Student: What is the starting design, and how does it sit on its target?

Tutor: It is a nanobody against a DUF3199 family protein from Eubacteriales. All structures and binding outcomes here come from computation, not measurement.

Student: I have the target sequence as: MADRPWVTPEEVKEYSEIPAVQQRSDARLTVDIARAEQYVITYTHNSFKEGDLPQAVKTAVLILAEAYGHNSAIAAREVKSETFDDYSYTAETSQISIEALDLAALLDDYVKAEPRNGVTLRMRKL

The starting nanobody, numbered sequentially along its chain, is: QVQLVESGGGLVQAGGSLRLSCAASGFTFSLNSMRWYRQAPGKEREWVAAISPINNRTYYADSVKGRFTISRDNAKNTVYLQMNSLKPEDTAVYYCNVVIYDGTPSSSKYWGQGTQVTVSA

Backbone model:
């Protein structure tokens, strides 16, 4: 049984090569992790309460938490940009698109096979 | 058991190129970031490049951007470092690294034995 949180702030910091994420507080990373977990649960219709957490799902949460943390740091700088010149972010100045993360490769095997809402043209079954 | 084995090092003239390889085993290669580090004589080991799992975001130390390219082949469980426009200051032992997040509070870090790169002036 996989209890939340599925990853720790320390694991996200060790995972990431983005300085803004590496320097991000544990409290803020805890929120990013919760958002990442909710995204996975929504995507898969699976809360992973039975059995061990798949490594692919843990990897997806690490990738998502990094992206959320990075995007939040970028947004905070834009709000406060007139008050400082932040050289520490020169290589990481744009938002990370969740679609560009290619999470389907990690998560599609774990999508529960059941009908989705009223849309009849497409089902995500693996 | 996790194993990382680097190869492809050697002696090259400044301006030349080398391609390093790191063959990996004992873990699910496609699910983990792979990294290159280097250690020059008398210096601390320093990070060089990283490639994320699955796709494909690559990261470089400022000193190597535009000259080095990290890539991976998940079918062969191998990560590569293409090193172009080599300079004498690139002389170092190059190490492959993985950090595995296996459900414990602390991560496990694994290192290869290293491969020597020597760039003559």
């Amino acid at each position: 049984m996989a209890d939340r949180p599925w990853v720790t702030p320390e694991e996200v910091k060790e995972y990431s090569e983005i300085p803004a994420v590496q320097q991000r507080s544990d409290a803020r990373l805890t929120v990013d992790i919760a958002r990442a977990e909710q995204y996975v649960i929504t995507y898969t219709h699976n809360s992973f309460k039975e059995g061990d957490l798949p490594q692919a799902v843990k990897t997806a949460v690490l990738i998502l938490a990094e992206a959320y943390g990075h995007n939040s740091a970028i947004a905070a700088r834009e709000v406060k940009s007139e008050t400082f010149d932040d050289y520490s972010y020169t290589a990481e100045t744009s938002q990370i698109s969740i679609e560009a993360l290619d999470l389907a490769a990690l998560l599609d095997d774990y999508v529960k096979a059941e009908p989705r809402n009223g849309v009849t043209l497409r089902m995500r079954k693996l | 058991q996790v194993q990382l084995v680097e190869s492809g090092g050697g002696l090259v003239q400044a301006g030349g190129s080398l391609r390093l390889s790191c063959a990996a085993s004992g873990f699910t290669f496609s699910l983990n970031s792979m990294r290159w580090y280097r250690q020059a004589p008398g210096k601390e080991r320093e990070w060089v490049a990283a490639i994320s799992p699955i796709n494909n975001r690559t990261y470089y130390a400022d000193s190597v951007k535009g000259r080095f390219t990290i890539s991976r082949d998940n079918a062969k469980n191998t990560v590569y470092l293409q090193m172009n426009s080599l300079k004498p200051e690139d002389t170092a032992v190059y190490y492959c690294n993985v950090v595995i997040y296996d459900g414990t509070p602390s991560s496990s870090k694994y290192w290869g034995q290293g491969t020597q790169v020597t760039v003559s002036a």

Tutor: Nanobody Arg35 forms a salt bridge with target Glu17, which also meets the binder's Trp47, Ala50 and Tyr59. In the loops, Leu31, Pro53 and Tyr101 lie against target helices, Ile54 touches target Leu106, and Arg57 pairs with target Glu66.

Student: What does the edit Tyr59His do in CDR2?

Tutor: This candidate is predicted to bind far worse. Tyr59 rests against target Glu17, whereas with histidine no reliable placement emerges. The smaller ring may cover that target loop less well.

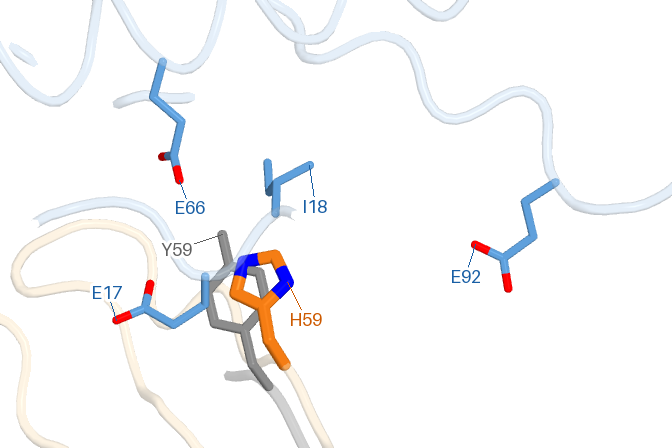
Tyr59His near target Glu17 and Ile18, with the old side chain gray, the new one orange and target residues blue. In every panel, a dashed line is a polar contact in that particular model; only those that persist from model to model count as bonds in the text.

Student: And Tyr101Met, in CDR3?

Tutor: Computed binding drops steeply. Tyr101 nestles among target Glu11, Tyr15, Lys58 and Leu62 and hydrogen-bonds to the Tyr15 backbone. The methionine candidate has no dependable pose, perhaps because a flexible chain cannot replace a broad, flat ring.

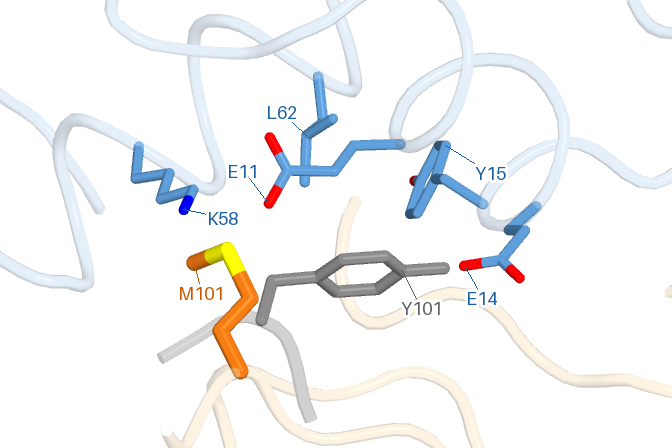
Tyr101Met overlaid on the earlier pose, with target Glu11, Tyr15, Lys58 and Leu62.

Student: What about Tyr59Lys?

Tutor: The modelled interface deteriorates sharply. Lysine could in principle pair with target Glu17, but the binding position becomes uncertain. Tyrosine's shape seems to matter more here than an opposite charge.

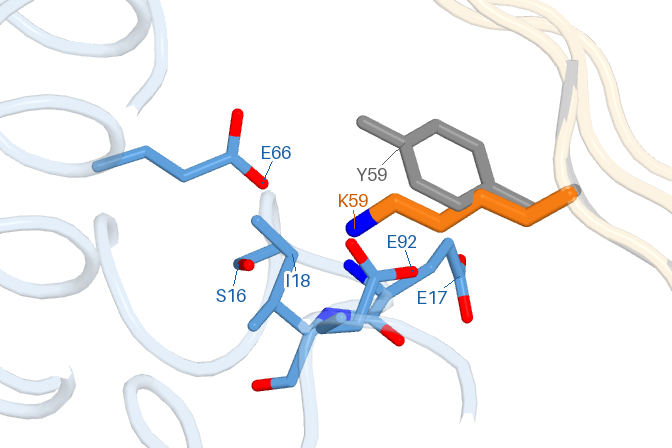
Tyr59Lys overlaid on the earlier pose, near target Glu17 and Ile18.

Student: How does Thr104Glu fare?

Tutor: It is inferior by the score. This CDR3 threonine only grazes target Glu11, and the variant finds no convincing pose. Repulsion between the glutamates is a possible cause.

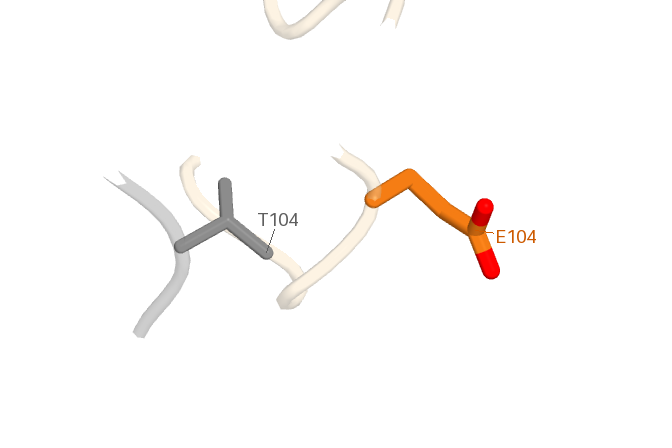
Thr104Glu overlaid on the earlier pose, with no target residue close enough to draw.

Student: Suppose Ser33Tyr, Asn55Phe and Gly103Tyr go in together?

Tutor: Computed binding goes down. The original residues, one in each CDR, lightly brush target Tyr15, Ala100 and Leu101, and Lys58, respectively. The new rings may crowd the interface, but the pose is uncertain and no single edit can be blamed.

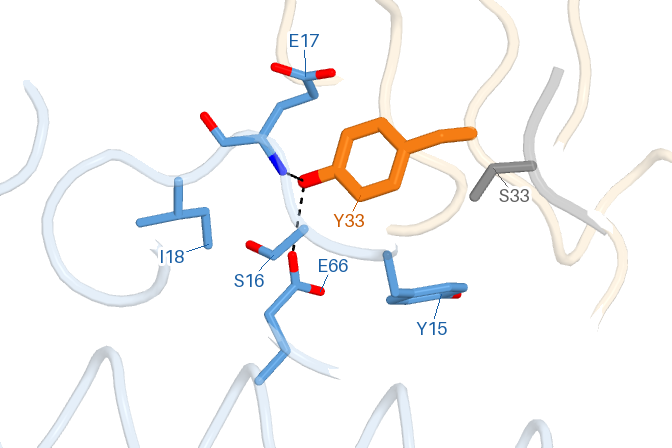
Ser33Tyr near target Tyr15, Glu17 and Glu66.

Student: What happens with Gly103Ser?

Tutor: The modelled interface improves, making this the best design so far. Serine, like glycine, only skims target Lys58, but nearby binder Tyr101 gains a hydrogen bond to target Glu14. Serine may restrain CDR3 in a useful shape.

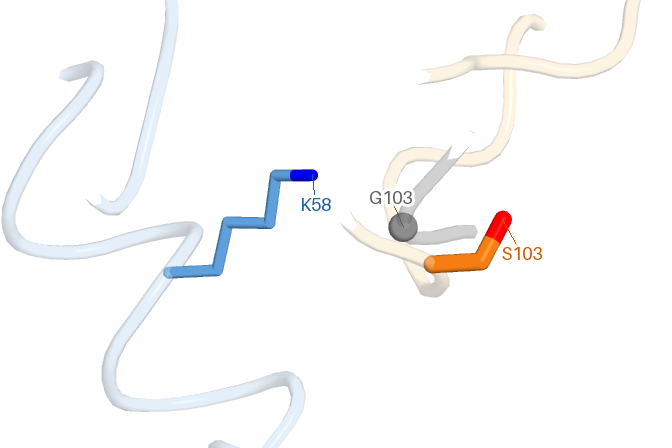
Gly103Ser beside target Lys58.

Student: On that background, what about Arg35Phe, Pro53Ser and Tyr59Ala?

Tutor: The candidate is predicted to bind much worse, and its placement is unreliable. Arg35 supplies the salt bridge to target Glu17 and a hydrogen bond to the Tyr15 backbone, which phenylalanine's ring cannot make. Pro53's fit against target Tyr15 and Thr59 and Tyr59's against Glu17 are altered too, so their shares cannot be separated.

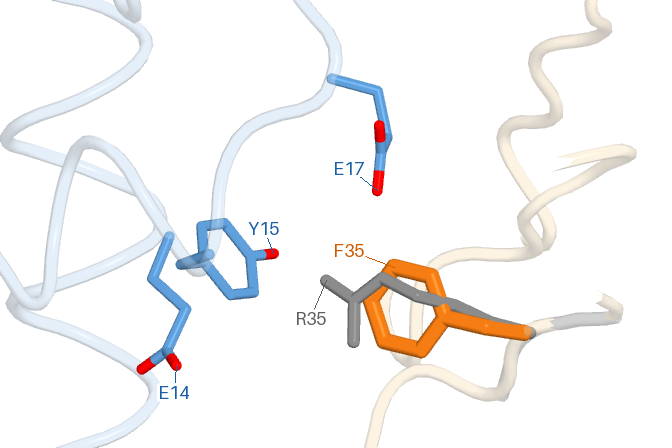
Arg35Phe overlaid on the earlier pose, with target Glu14, Tyr15 and Glu17.

Student: And Ile54Leu?

Tutor: Computed binding is about the same, so isoleucine stays. In CDR2 it touches target Asp102 and Leu106, while leucine keeps only Leu106. Either hydrophobic shape appears adequate.

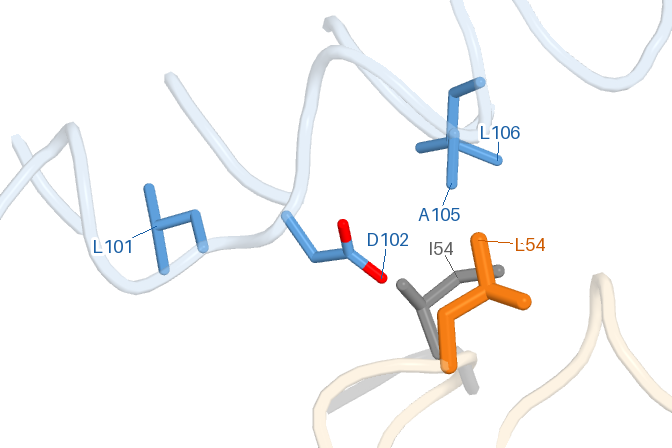
Ile54Leu near target Asp102 and Leu106.

Student: What does Pro105His do?

Tutor: It is superior by the score and is carried forward. This CDR3 proline makes only glancing contact with target Thr8 and Glu11. Histidine lies against target Trp6 and Thr8 and hydrogen-bonds to the Pro5 backbone. Its polar ring probably helps by extending the interface onto the target's N-terminal loop.

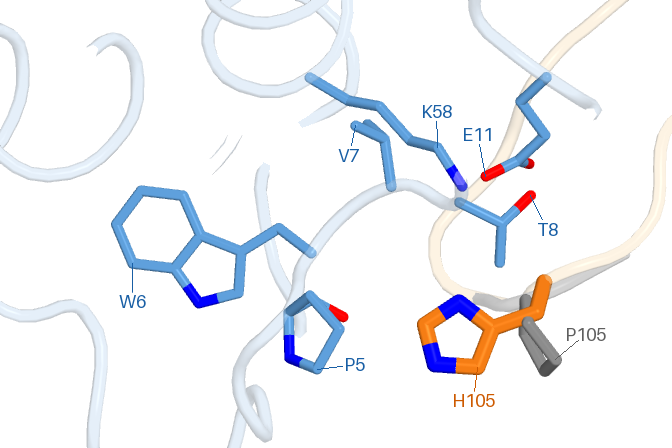
Pro105His with target Pro5, Trp6 and Thr8.

Student: How about Pro53Arg, Tyr101Arg and Ser107Gly?

Tutor: Predicted binding falls a long way. The nanobody adopts a different pose, giving up Pro53's and Tyr101's contacts around target Tyr15 and Ser107's hydrogen bond to target Glu14. Instead, Arg53's backbone bonds to target Asp102, Arg101 pairs with target Asp108, and Gly107 brushes target Arg122. These new contacts apparently cannot replace the original fit.

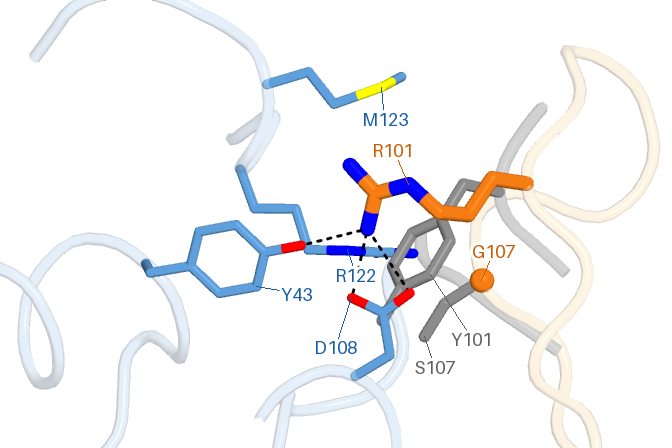
Tyr101Arg and Ser107Gly, with the old binder overlaid on the new pose, near target Asp108 and Arg122.

Student: And Ser33Ala, Tyr101Phe and Asp102Gly?

Tutor: Computed binding goes up, and all three join the best design so far. Ala33 still just brushes target Tyr15. Phe101 keeps target Glu11, Glu14, Tyr15 and Leu62, while losing the Lys58 contact and the hydrogen bond to Tyr15's backbone. Gly102 retains the backbone bond to target Lys58. The hydroxyl at 101 thus looks dispensable, but these contacts don't explain the gain or show which edit brings it.

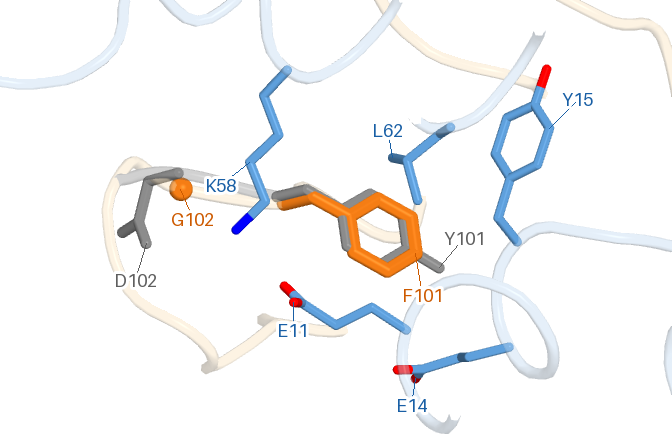
Tyr101Phe and Asp102Gly near target Glu14, Tyr15, Lys58 and Leu62.

Student: What comes of Asn32His, Ile54Leu and Ser106Thr?

Tutor: The modelled interface holds roughly level, so none is kept. His32 meets target Gln55 more fully than asparagine, and binder Phe101 gains a backbone bond to that residue. Leu54 trades target Asp102 for Ala105, while Thr106, like serine, hardly reaches target Glu11. Binder Asn55 loses its hydrogen bond to target Leu101's backbone, so gains and losses may cancel.

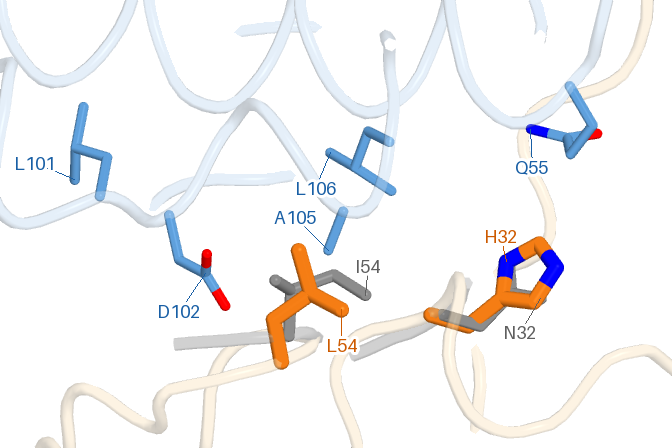
Ile54Leu and Asn32His with target Gln55, Ala105 and Leu106.

Student: What about Ala33Glu, Tyr59Asn and Ser107Lys?

Tutor: That candidate is far inferior by the score. Glu33 presses closer to target Tyr15, and Lys107 swaps serine's hydrogen bond to target Glu14 for side-by-side contact and a salt bridge to Glu10. But Asn59 no longer holds target Glu17 and Ile18, and binder Ala50 also loses Glu17. Releasing that loop is a plausible cause, consistent with the earlier edits at 59, though it isn't isolated here.

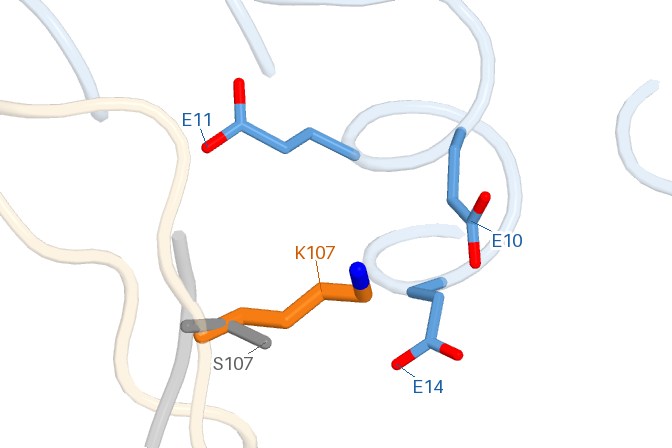
Ser107Lys with target Glu10, Glu11 and Glu14.

Student: And Asn32His by itself?

Tutor: Predicted binding is essentially unchanged, and asparagine remains. In CDR1, histidine again turns a light touch on target Gln55 into fuller contact, and binder Phe101 again gains its backbone bond there. Added contacts need not improve a prediction.

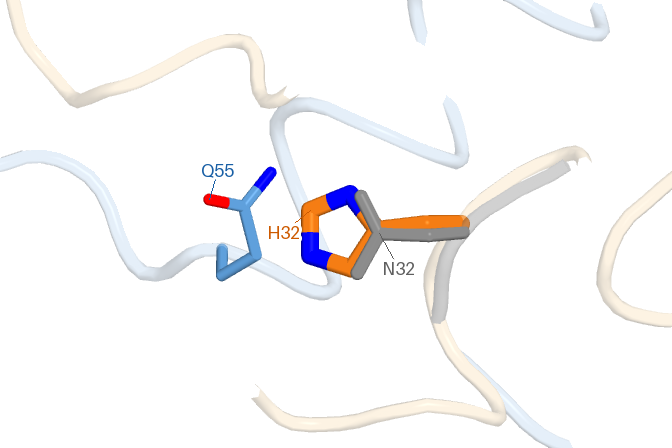
Asn32His beside target Gln55.

Student: How do Pro53Ala, Gly102Ala and Lys109Gln fare?

Tutor: The modelled interface deteriorates. Where proline fits snugly against target Tyr15 and Thr59, alanine only grazes them and Ile63. Ala102 preserves the backbone bond to target Lys58, and Gln109 loses lysine's faint contact with target Glu14. The looser fit at 53 may be responsible, but the other edits could contribute.

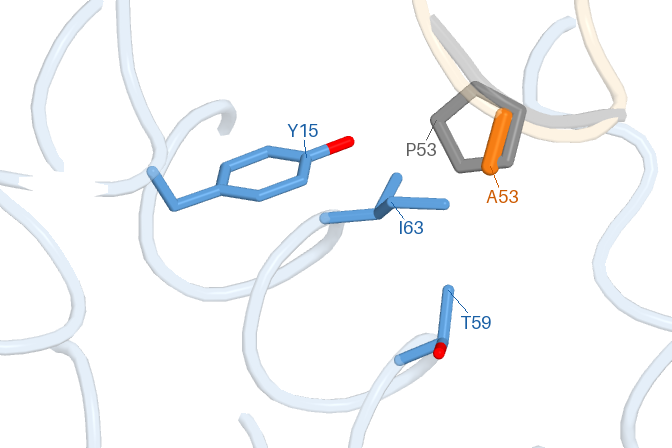
Pro53Ala with target Tyr15, Thr59 and Ile63.

Student: Which design is best overall?

Tutor: The one carrying Ser33Ala, Tyr101Phe, Asp102Gly, Gly103Ser and Pro105His. It is predicted to bind far better than the start, with a confidently modelled interface.

Its sequence is: QVQLVESGGGLVQAGGSLRLSCAASGFTFSLNAMRWYRQAPGKEREWVAAISPINNRTYYADSVKGRFTISRDNAKNTVYLQMNSLKPEDTAVYYCNVVIFGSTHSSSKYWGQGTQVTVSA

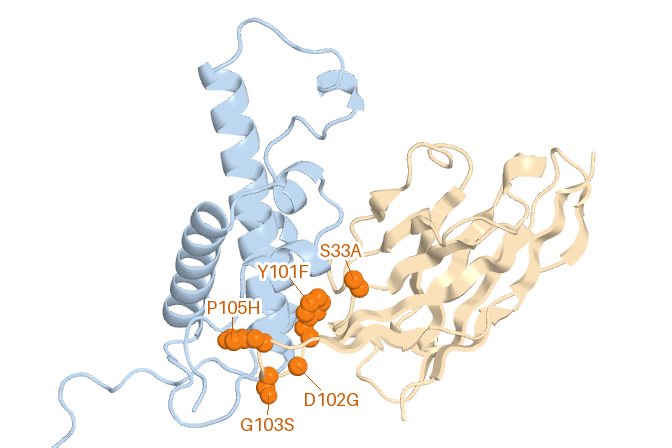
The final complex, with the target pale blue, the binder pale orange and side chains that differ from the start as orange spheres.

Student: So what does this target want from a binder?

Tutor: The predictions favor keeping target Glu17 enclosed by Arg35's positive charge, Trp47, Ala50 and especially Tyr59. They favor an aromatic ring at binder 101 against target Tyr15 and Leu62, with Pro53 also meeting Tyr15, and a hydrophobic residue at 54 against target Leu106. In CDR3, they favor serine at 103, histidine at 105 to reach the target's N-terminal loop, and a small hydrogen-bonding residue at 107 for target Glu14.

They disfavor histidine or lysine at 59, methionine at 101 and glutamate at 104. Adding bulky rings at 33, 55 and 103, or replacing Arg35 or Pro53, also looks risky, though those edits appear only in combinations.